Side-chain substitutions in a minibinder against YjhB

The target was the ADP-ribose pyrophosphatase YjhB, a NUDIX family enzyme from Actinomycetes.

Target sequence: MSFVLVPASYVYLLREGADGTEVLLQLRQGTPYMDGHWAAAAAGHVERGETAYDAARREAAEELGVTDVGLEFAFTMQRTQHAEAIDERVDWFFTARTWAGEPRVVEPEKCAEIRWCPLDRLPEPMVPHEAYALAHLFSDTAYLTFGWQA

Starting minibinder: SPLVITPTKFEEMKITVLAMMKLATLEAAKAAGKTEEEGYAEYDKKREEQKAKFAEEVANGEIVLLPD

Computed backbone of the complex, before any changes:
């Protein structure tokens, strides 16, 4: 039996505001995972038959209603919680500065709001591995780890 | 000598500097037994100081912005 990782894609929409670069985030609600935490406005598991890029585009459409997302790959992150097999993760992080349509809350039962937030002052609380990812967004690193230190 | 940089690269540099300051500040606060809220308050102060320093460095010519 081979060791496996659960893959997910994350999309950080970026824009230039008056006081610097902003990222579009969502406030999670109605779920047992990270309820009440700020997270990427679009993210989800990579499914059989699609690449991480395909999943990023699909999630952006499903969660925000935007298409033609100009994805740029930032890095991967390998995560663990030292627990169950499902807690072994590989995350594909993308940014985008161009898209078609206006971002909106498509699934209000799982997303309380979306908000443009300054990258240098993120809202609290953030999903912890995403706060770490955003801190490295322009660090010119292709591979991150999270949760490996006890 | 002055740092000559495009506005795009300068923004990326500022984001990275502040992100590293945030991580270091929060780690130091945790090591000192401070709350997460106290750590963010310390970062907010350092963030304001660093942004003012960047602005001063541009104004006094230590950083020179060339068009993209």
């Amino acid at each position: 039996m081979s060791f496996v990782l659960v893959p997910a894609s994350y999309v950080y929409l970026l824009r230039e505001g008056a006081d610097g670069t902003e990222v579009l985030l969502q406030l999670r609600q109605g779920t047992p995972y990270m309820d009440g935490h700020w997270a990427a406005a679009a993210a989800g598991h990579v499914e059989r038959g699609e690449t991480a890029y395909d999943a990023a585009r699909r999630e952006a459409a499903e969660e925000l209603g935007v298409t033609d997302v100009g994805l740029e790959f930032a890095f991967t992150m390998q995560r663990t919680q030292h627990a169950e097999a499902i807690d072994e993760r590989v995350d594909w992080f993308f940014t985008a500065r161009t898209w078609a349509g206006e971002p909106r809350v498509v699934e209000p039962e799982k997303c309380a709001e979306i908000r443009w937030c300054p990258l240098d002052r993120l809202p609290e609380p953030m999903v912890p591995h995403e706060a770490y990812a955003l801190a490295h967004l322009f660090s010119d690193t292709a591979y991150l780890t999270f949760g490996w230190q006890a | 000598s002055p740092l000559v940089i495009t506005p795009t690269k300068f923004e990326e540099m500022k984001i990275t500097v502040l992100a590293m300051m945030k991580l270091a500040t929060l780690e130091a606060a945790k090591a000192a037994g401070k709350t997460e809220e106290e750590g963010y308050a310390e970062y907010d102060k350092k963030r304001e100081e660093q942004k003012a320093k960047f602005a001063e460095e541009v104004a006094n010519g230590e950083i020179v912005l060339l068009p993209d």

Every effect below was inferred by comparing computed structures, and neither structures nor effects were measured.

Round 1 put tyrosine in place of Glu12, which lay in the binder's first helix and rested against the target's Phe138. The substitution was predicted to be strongly deleterious, and the starting design remained the incumbent, the best so far. The variant could not be placed reliably on the target. The ring may have been too bulky, but there were no dependable contacts to confirm this.

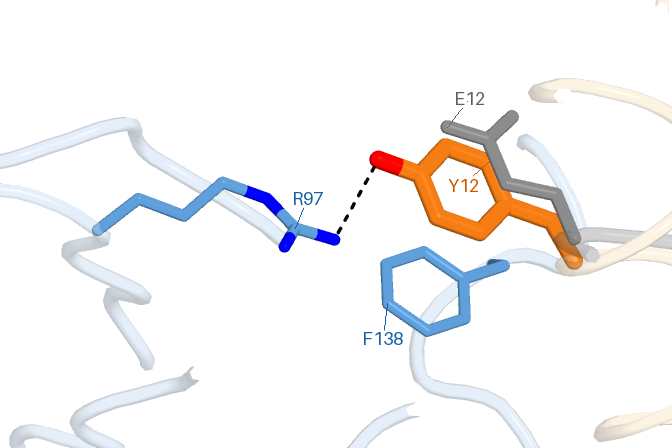
Tyrosine in place of Glu12 with target Arg97 and Phe138, showing the old side chain in gray, the new one in orange and the target's residues in blue. Here and below, any dashes link polar atoms that lie close in one sampled model; the discussion ignores those that don't recur across predictions.

Round 2 tried histidine in place of Glu11, a first-helix residue whose negative charge lay close to that of the target's Glu16. The prediction was beneficial, and this design became the incumbent. His11 hydrogen-bonded to target Glu16 and Thr21 and leaned on Gly20. Elsewhere, binder Lys22 engaged target Leu122 and Glu124, and binder Leu23 reached target Tyr132, while binder Asp44 and Lys51 each gave up a contact. Relief of charge repulsion probably contributed to the gain.

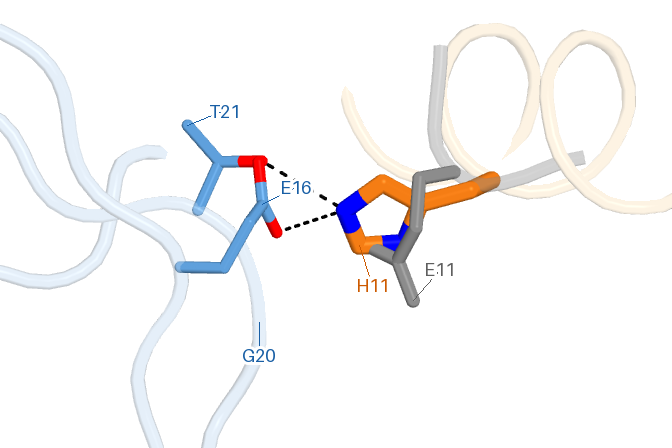
Histidine in place of Glu11, with target Glu16, Gly20 and Thr21.

In round 3, glutamine was put in place of Lys22. This first-helix lysine formed a salt bridge with the target's Glu124 and a hydrogen bond to the backbone of Leu122, both in one loop. The substitution was predicted to be beneficial and was carried forward. Gln22 kept the backbone bond and settled against target Arg121 and Leu122. Binder Leu26 and Glu36 now lay near target Glu124, and binder Tyr40 touched Arg121. An uncharged amide may have fitted beside the positive Arg121 well enough to outweigh the lost salt bridge.

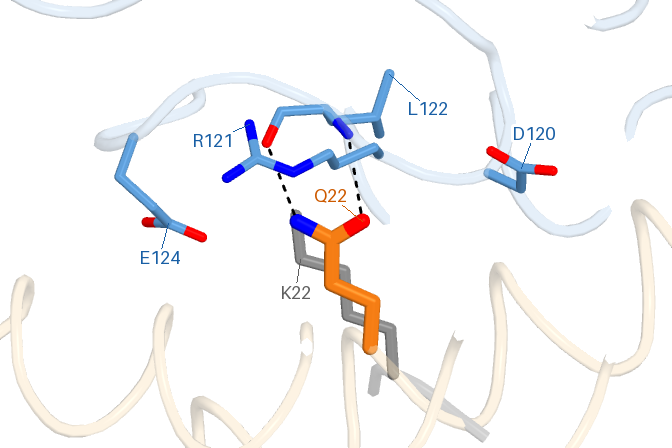
Glutamine in place of Lys22, with target Asp120, Arg121, Leu122 and Glu124.

Round 4 moved to the binder's second helix, with lysine in place of Tyr43. The tyrosine lay against the target's Asp120 and Arg121 and hydrogen-bonded to the Asp120 backbone. The predicted effect was neutral, so the incumbent stood. Lys43 formed a salt bridge with target Glu124 instead, while binder Gln22 shifted its backbone bond from Leu122 to Asp120 and binder Leu26 left Glu124. One set of interactions seemed to have been traded for another of similar worth.

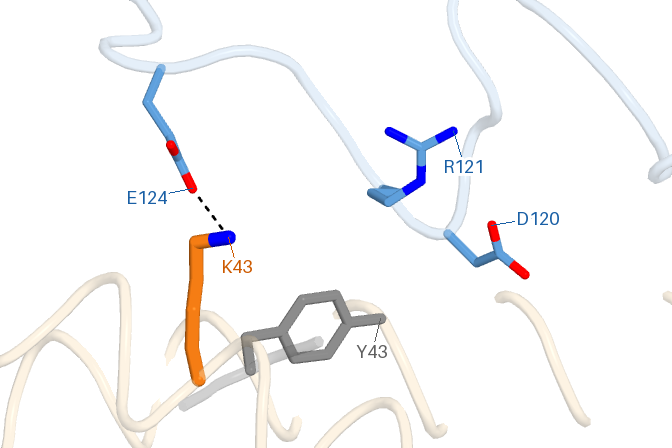
Lysine in place of Tyr43, with target Asp120, Arg121 and Glu124.

Round 5 placed glutamine at the site of binder Met20, which reached from the first helix to Ala135 and His136 in a target helix. This was predicted to be neutral and was not retained. Gln20 exchanged those contacts for a hydrogen bond to the Ala135 backbone, which apparently made up for the lost packing.

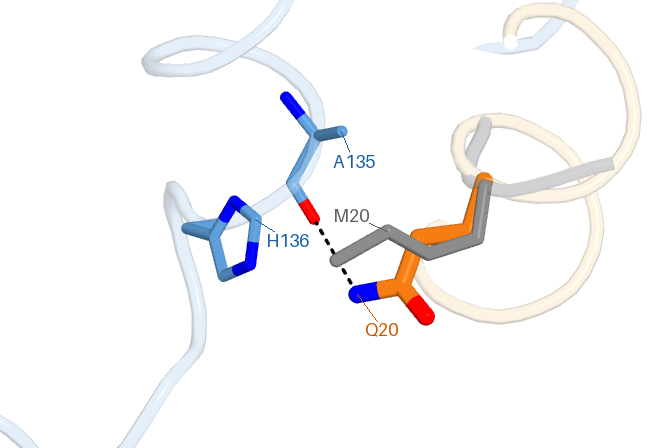
Glutamine in place of Met20, with target Ala135 and His136.

Arginine in place of His11 followed in round 6. In the incumbent, the histidine touched the target's Gly20 and hydrogen-bonded to Thr21. The prediction was neutral, and histidine stayed. Arg11 made no lasting contact with the target. Since it did about as well regardless, the benefit in round 2 probably owed more to removing the glutamate than to the histidine's own bonds.

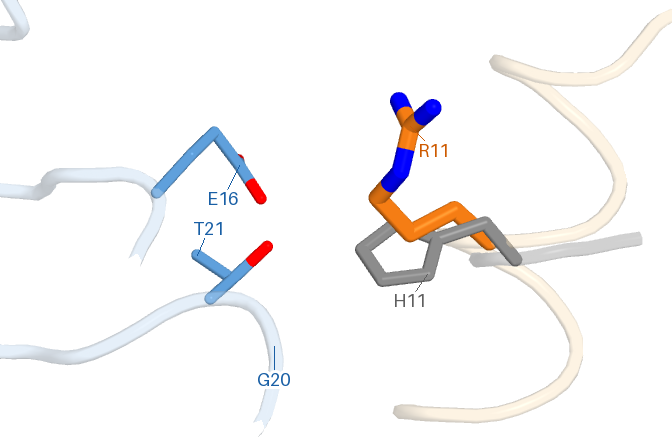
Arginine in place of His11, with target Glu16, Gly20 and Thr21.

Round 7 tested aspartate in place of Tyr43, the binder residue that covered target Asp120 and Arg121 and bonded to the Asp120 backbone. A strongly deleterious effect was predicted, and the variant was dropped. No trustworthy binding arrangement emerged. Lysine had been tolerated, so the ring itself was dispensable. More likely, a short acidic side chain could supply no replacement contacts and was repelled by the target's Asp120 and Glu124.

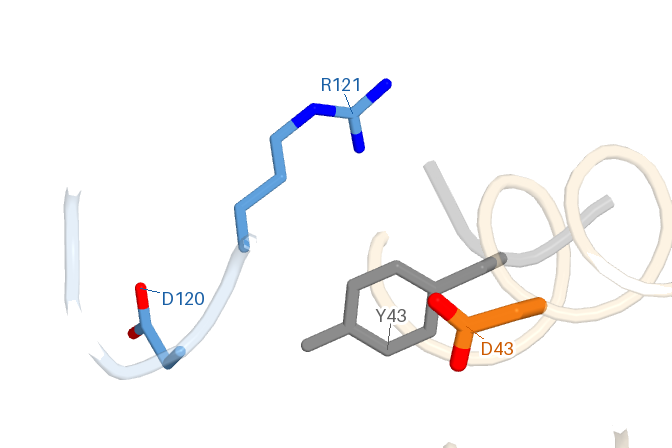
Aspartate in place of Tyr43, with target Asp120 and Arg121.

In round 8, tryptophan stood in place of Tyr40, a second-helix residue that lay against the target's Arg121 and Glu124 and hydrogen-bonded to the Leu122 backbone. It was predicted to be deleterious, leaving the incumbent unchanged. Trp40 still touched Arg121 and Glu124 but lacked the hydrogen bond, and binder Tyr43 lost contact with Arg121. The larger ring may have disturbed how its neighbor sat on the target loop.

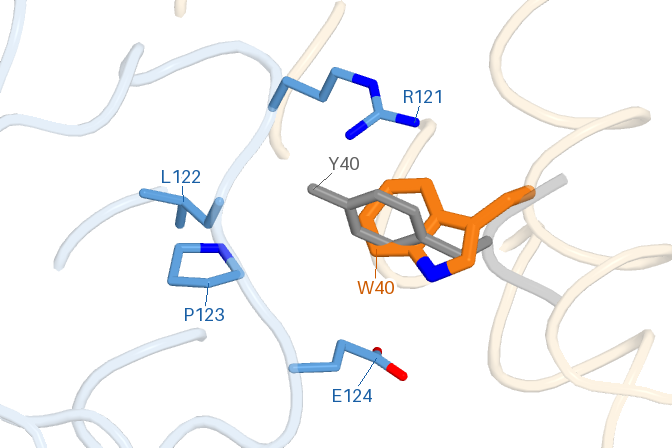
Tryptophan in place of Tyr40, with target Arg121, Leu122, Pro123 and Glu124.

Round 9 introduced phenylalanine in place of Leu18, which rested on the target's Asp120 from the first helix. The predicted effect was deleterious, and leucine was kept. Phe18 touched the same aspartate, so the contacts did not explain the decline, although a poorer match in shape was possible.

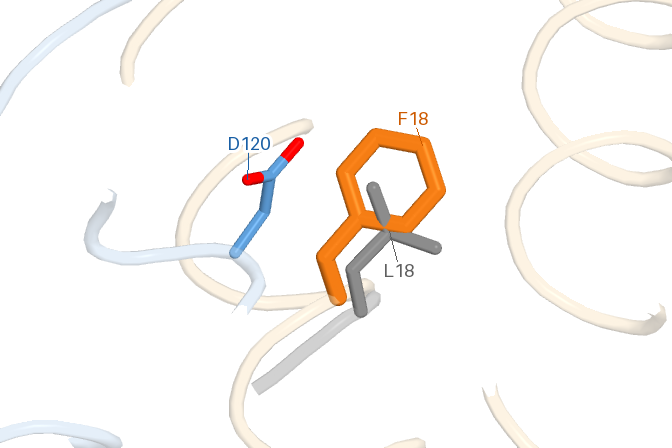
Phenylalanine in place of Leu18, with target Asp120.

Round 10 tried lysine in place of the same Leu18, whose target partner was Asp120. This too was predicted to be deleterious and was set aside. Lys18 kept the contact and even added a salt bridge to Asp120. Together with round 9, this suggested that leucine's compact, branched shape mattered more here than an opposite charge.

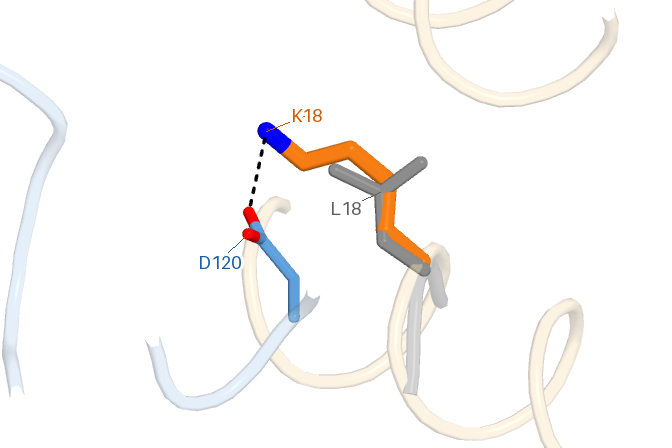
Lysine in place of Leu18, with target Asp120.

Round 11 put tyrosine in place of Arg47. From the second helix, this arginine lay against the target's Asp120 and Arg121, and held Asp120 by both a salt bridge and a backbone hydrogen bond. The prediction was strongly deleterious, and the incumbent stood. Tyr47 touched both residues but made neither polar interaction. Binder Tyr40 also lost its packing against Arg121, and Tyr43 against both residues, which suggested that Arg47 anchored this part of the helix.

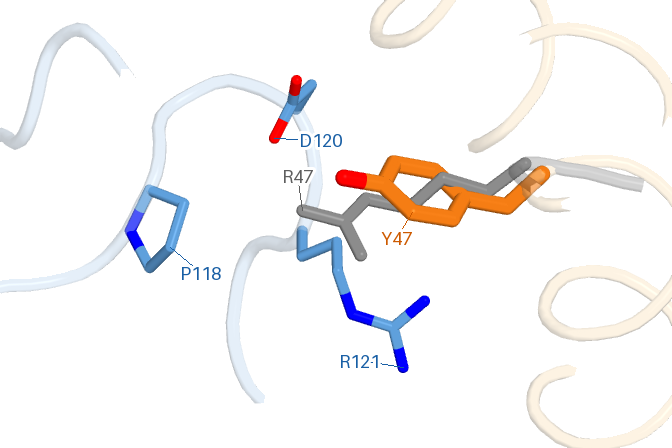
Tyrosine in place of Arg47, with target Pro118, Asp120 and Arg121.

For round 12, lysine was put in place of Leu26, a first-helix residue in contact with the target's Glu124. The substitution was predicted to be neutral and was not adopted. Lys26 kept that contact and added a salt bridge to Glu124 and a hydrogen bond to the target's Leu122 backbone, while binder Tyr43 drew away from Arg121. The new bonds may only have repaid that loss and the cost of stripping water from charged groups.

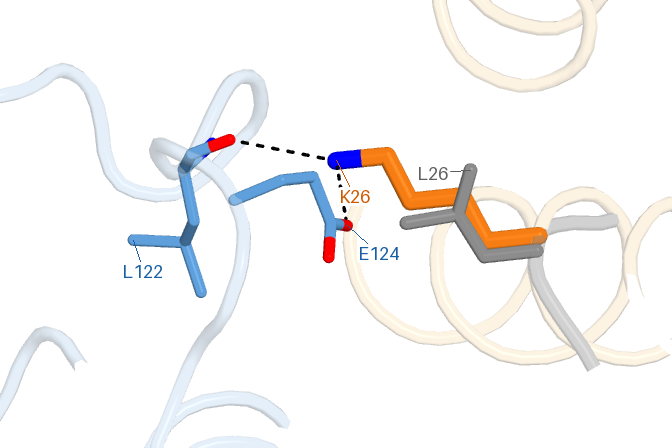
Lysine in place of Leu26, with target Leu122 and Glu124.

Round 13 reversed a charge, with glutamate in place of Lys51. This second-helix lysine formed a salt bridge with the target's Asp120, though not in every modelled structure. The reversal was predicted to be strongly deleterious and was discarded. Glu51 set a negative charge beside Asp120. Binder Arg47 lost its bond to the Asp120 backbone and Tyr43 its contact with Arg121, although Gln22 gained a bond to the Arg121 backbone. Repulsion had probably unsettled the neighboring anchor.

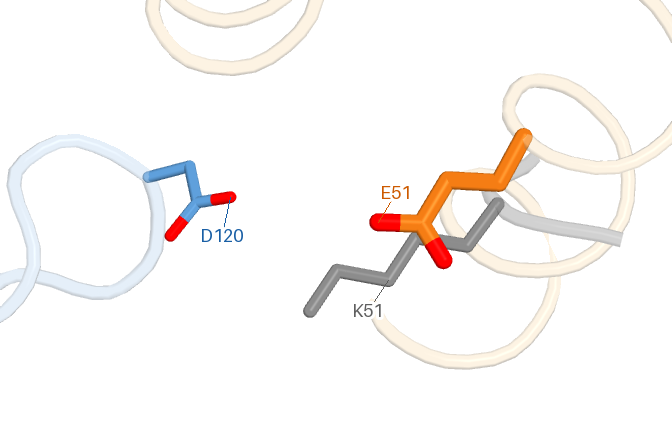
Glutamate in place of Lys51, with target Asp120.

Round 14 examined glutamate in place of Gln22, which nestled against the target's Arg121 and Leu122 and bonded to the Leu122 backbone. The predicted effect was strongly deleterious, so glutamine remained. The variant found no dependable position on the target. Glutamate is nearly the same shape as glutamine but, unlike glutamine or lysine, cannot ordinarily donate a side-chain hydrogen bond. That, and a negative charge near target Asp120 and Glu124, were the likely causes.

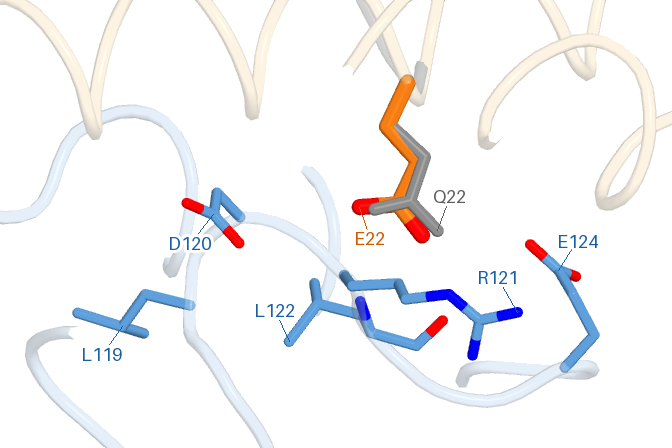
Glutamate in place of Gln22, overlaid on the earlier design's pose, with target Leu119, Asp120, Arg121, Leu122 and Glu124.

In round 15, methionine was put in place of Tyr40, whose contacts were with the target's Arg121, Glu124 and Leu122 backbone. The substitution was predicted to be beneficial, and the variant became the incumbent. Met40 lay against Arg121 and Glu124, and binder Glu36 gained contact with target Pro125. Methionine, like tryptophan, gave up the backbone hydrogen bond, so that bond was apparently not essential. A slim, flexible side chain probably fitted the loop better than either ring.

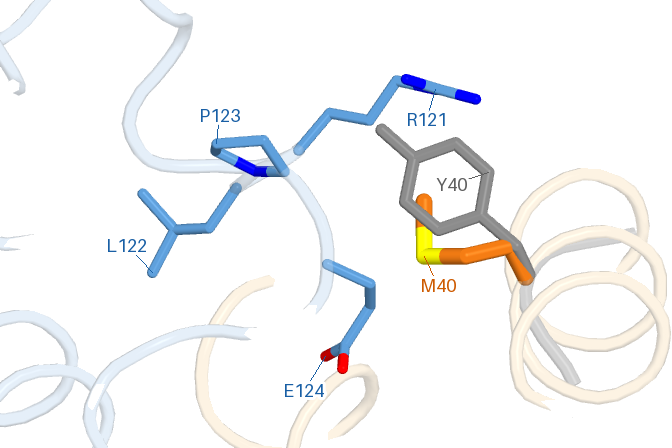
Methionine in place of Tyr40, with target Arg121, Leu122, Pro123 and Glu124.

Round 16 tried alanine in place of Asp44, the second-helix residue that formed a salt bridge with the target's Arg121. The prediction was deleterious, and aspartate was retained. Ala44 had no persistent target contact, and binder Met40 lost touch with Arg121. The salt bridge may have held the arginine where the methionine could lie against it.

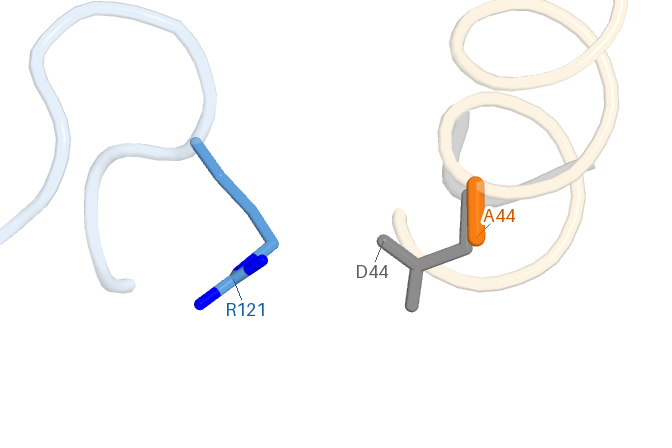
Alanine in place of Asp44, with target Arg121.

Round 17 put asparagine in place of binder Met20, which still touched the target's Ala135 and His136. A neutral effect was predicted, and the incumbent was unchanged. Like glutamine before it, Asn20 hydrogen-bonded to the Ala135 backbone. The site appeared to accept either a polar bond or nonpolar packing.

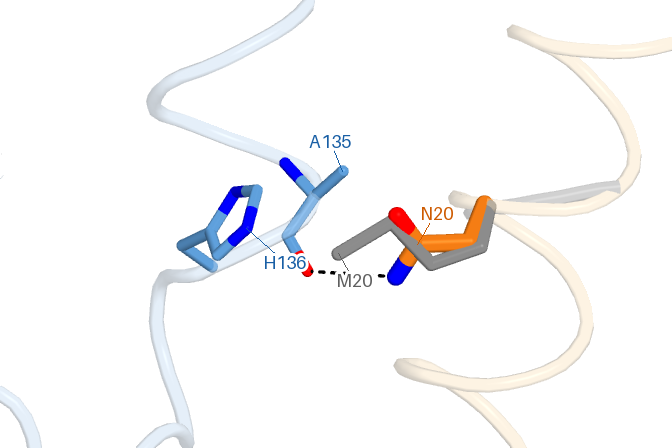
Asparagine in place of Met20, with target Ala135 and His136.

Round 18 tested glutamate in place of Arg47, which gripped the target's Asp120 through its side chain and backbone while lying against the like-charged Arg121. This was predicted to be strongly deleterious and was not kept. No reliable complex was obtained. Any attraction to Arg121 was presumably outweighed by losing the bonds to Asp120 and facing it with another acid.

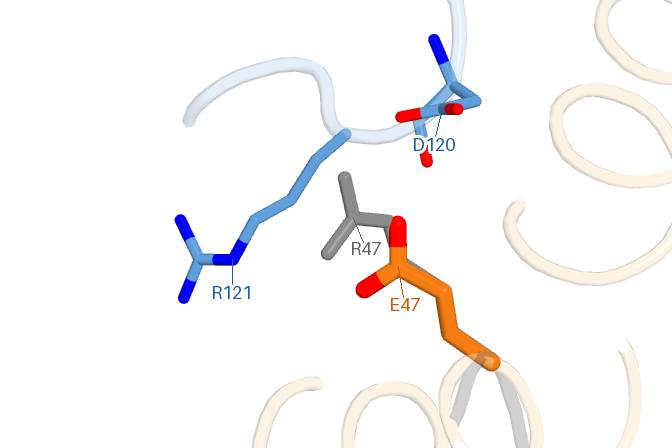
Glutamate in place of Arg47, overlaid on the earlier design's pose, with target Asp120 and Arg121.

The best design overall was the incumbent from round 15, carrying His11, Gln22 and Met40. It was predicted to be far better than the starting design, and its interface was modelled with confidence.

Final minibinder: SPLVITPTKFHEMKITVLAMMQLATLEAAKAAGKTEEEGMAEYDKKREEQKAKFAEEVANGEIVLLPD

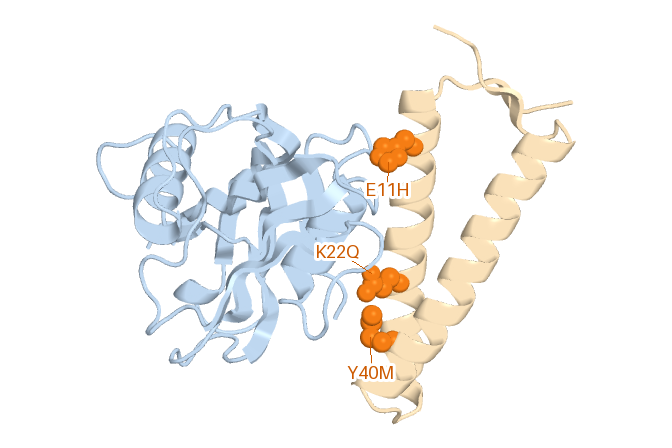
The whole final complex, with the target in pale blue, the binder in pale orange and the side chains that differ from the start as orange spheres.

The predictions favored, above all, a close match to the target loop from Leu119 to Pro125. On the binder, that meant arginine at 47 to hold Asp120, with lysine rather than an acid at 51, and aspartate at 44 to pair with Arg121. They also favored a neutral hydrogen-bond donor at 22 for the Leu122 backbone, leucine at 18 and flexible methionine at 40. Position 43 accepted tyrosine or lysine, and position 26 leucine or lysine.

Away from that loop, the predictions favored a non-acidic residue at binder position 11, near the target's Glu16, and glutamate over tyrosine at 12, beside Phe138. Binder Ile15, Ala19 and Leu23 supplied nonpolar packing across target Leu119, Phe138, Ala131, Tyr132 and Ala135, but were never varied. Binder position 20 tolerated methionine or an amide. The predictions disfavored acids at binder positions 22, 43, 47 and 51 and new or larger aromatic rings at 12, 18, 40 and 47, and they gave no net reward for the salt bridges added at 18, 26 or 43.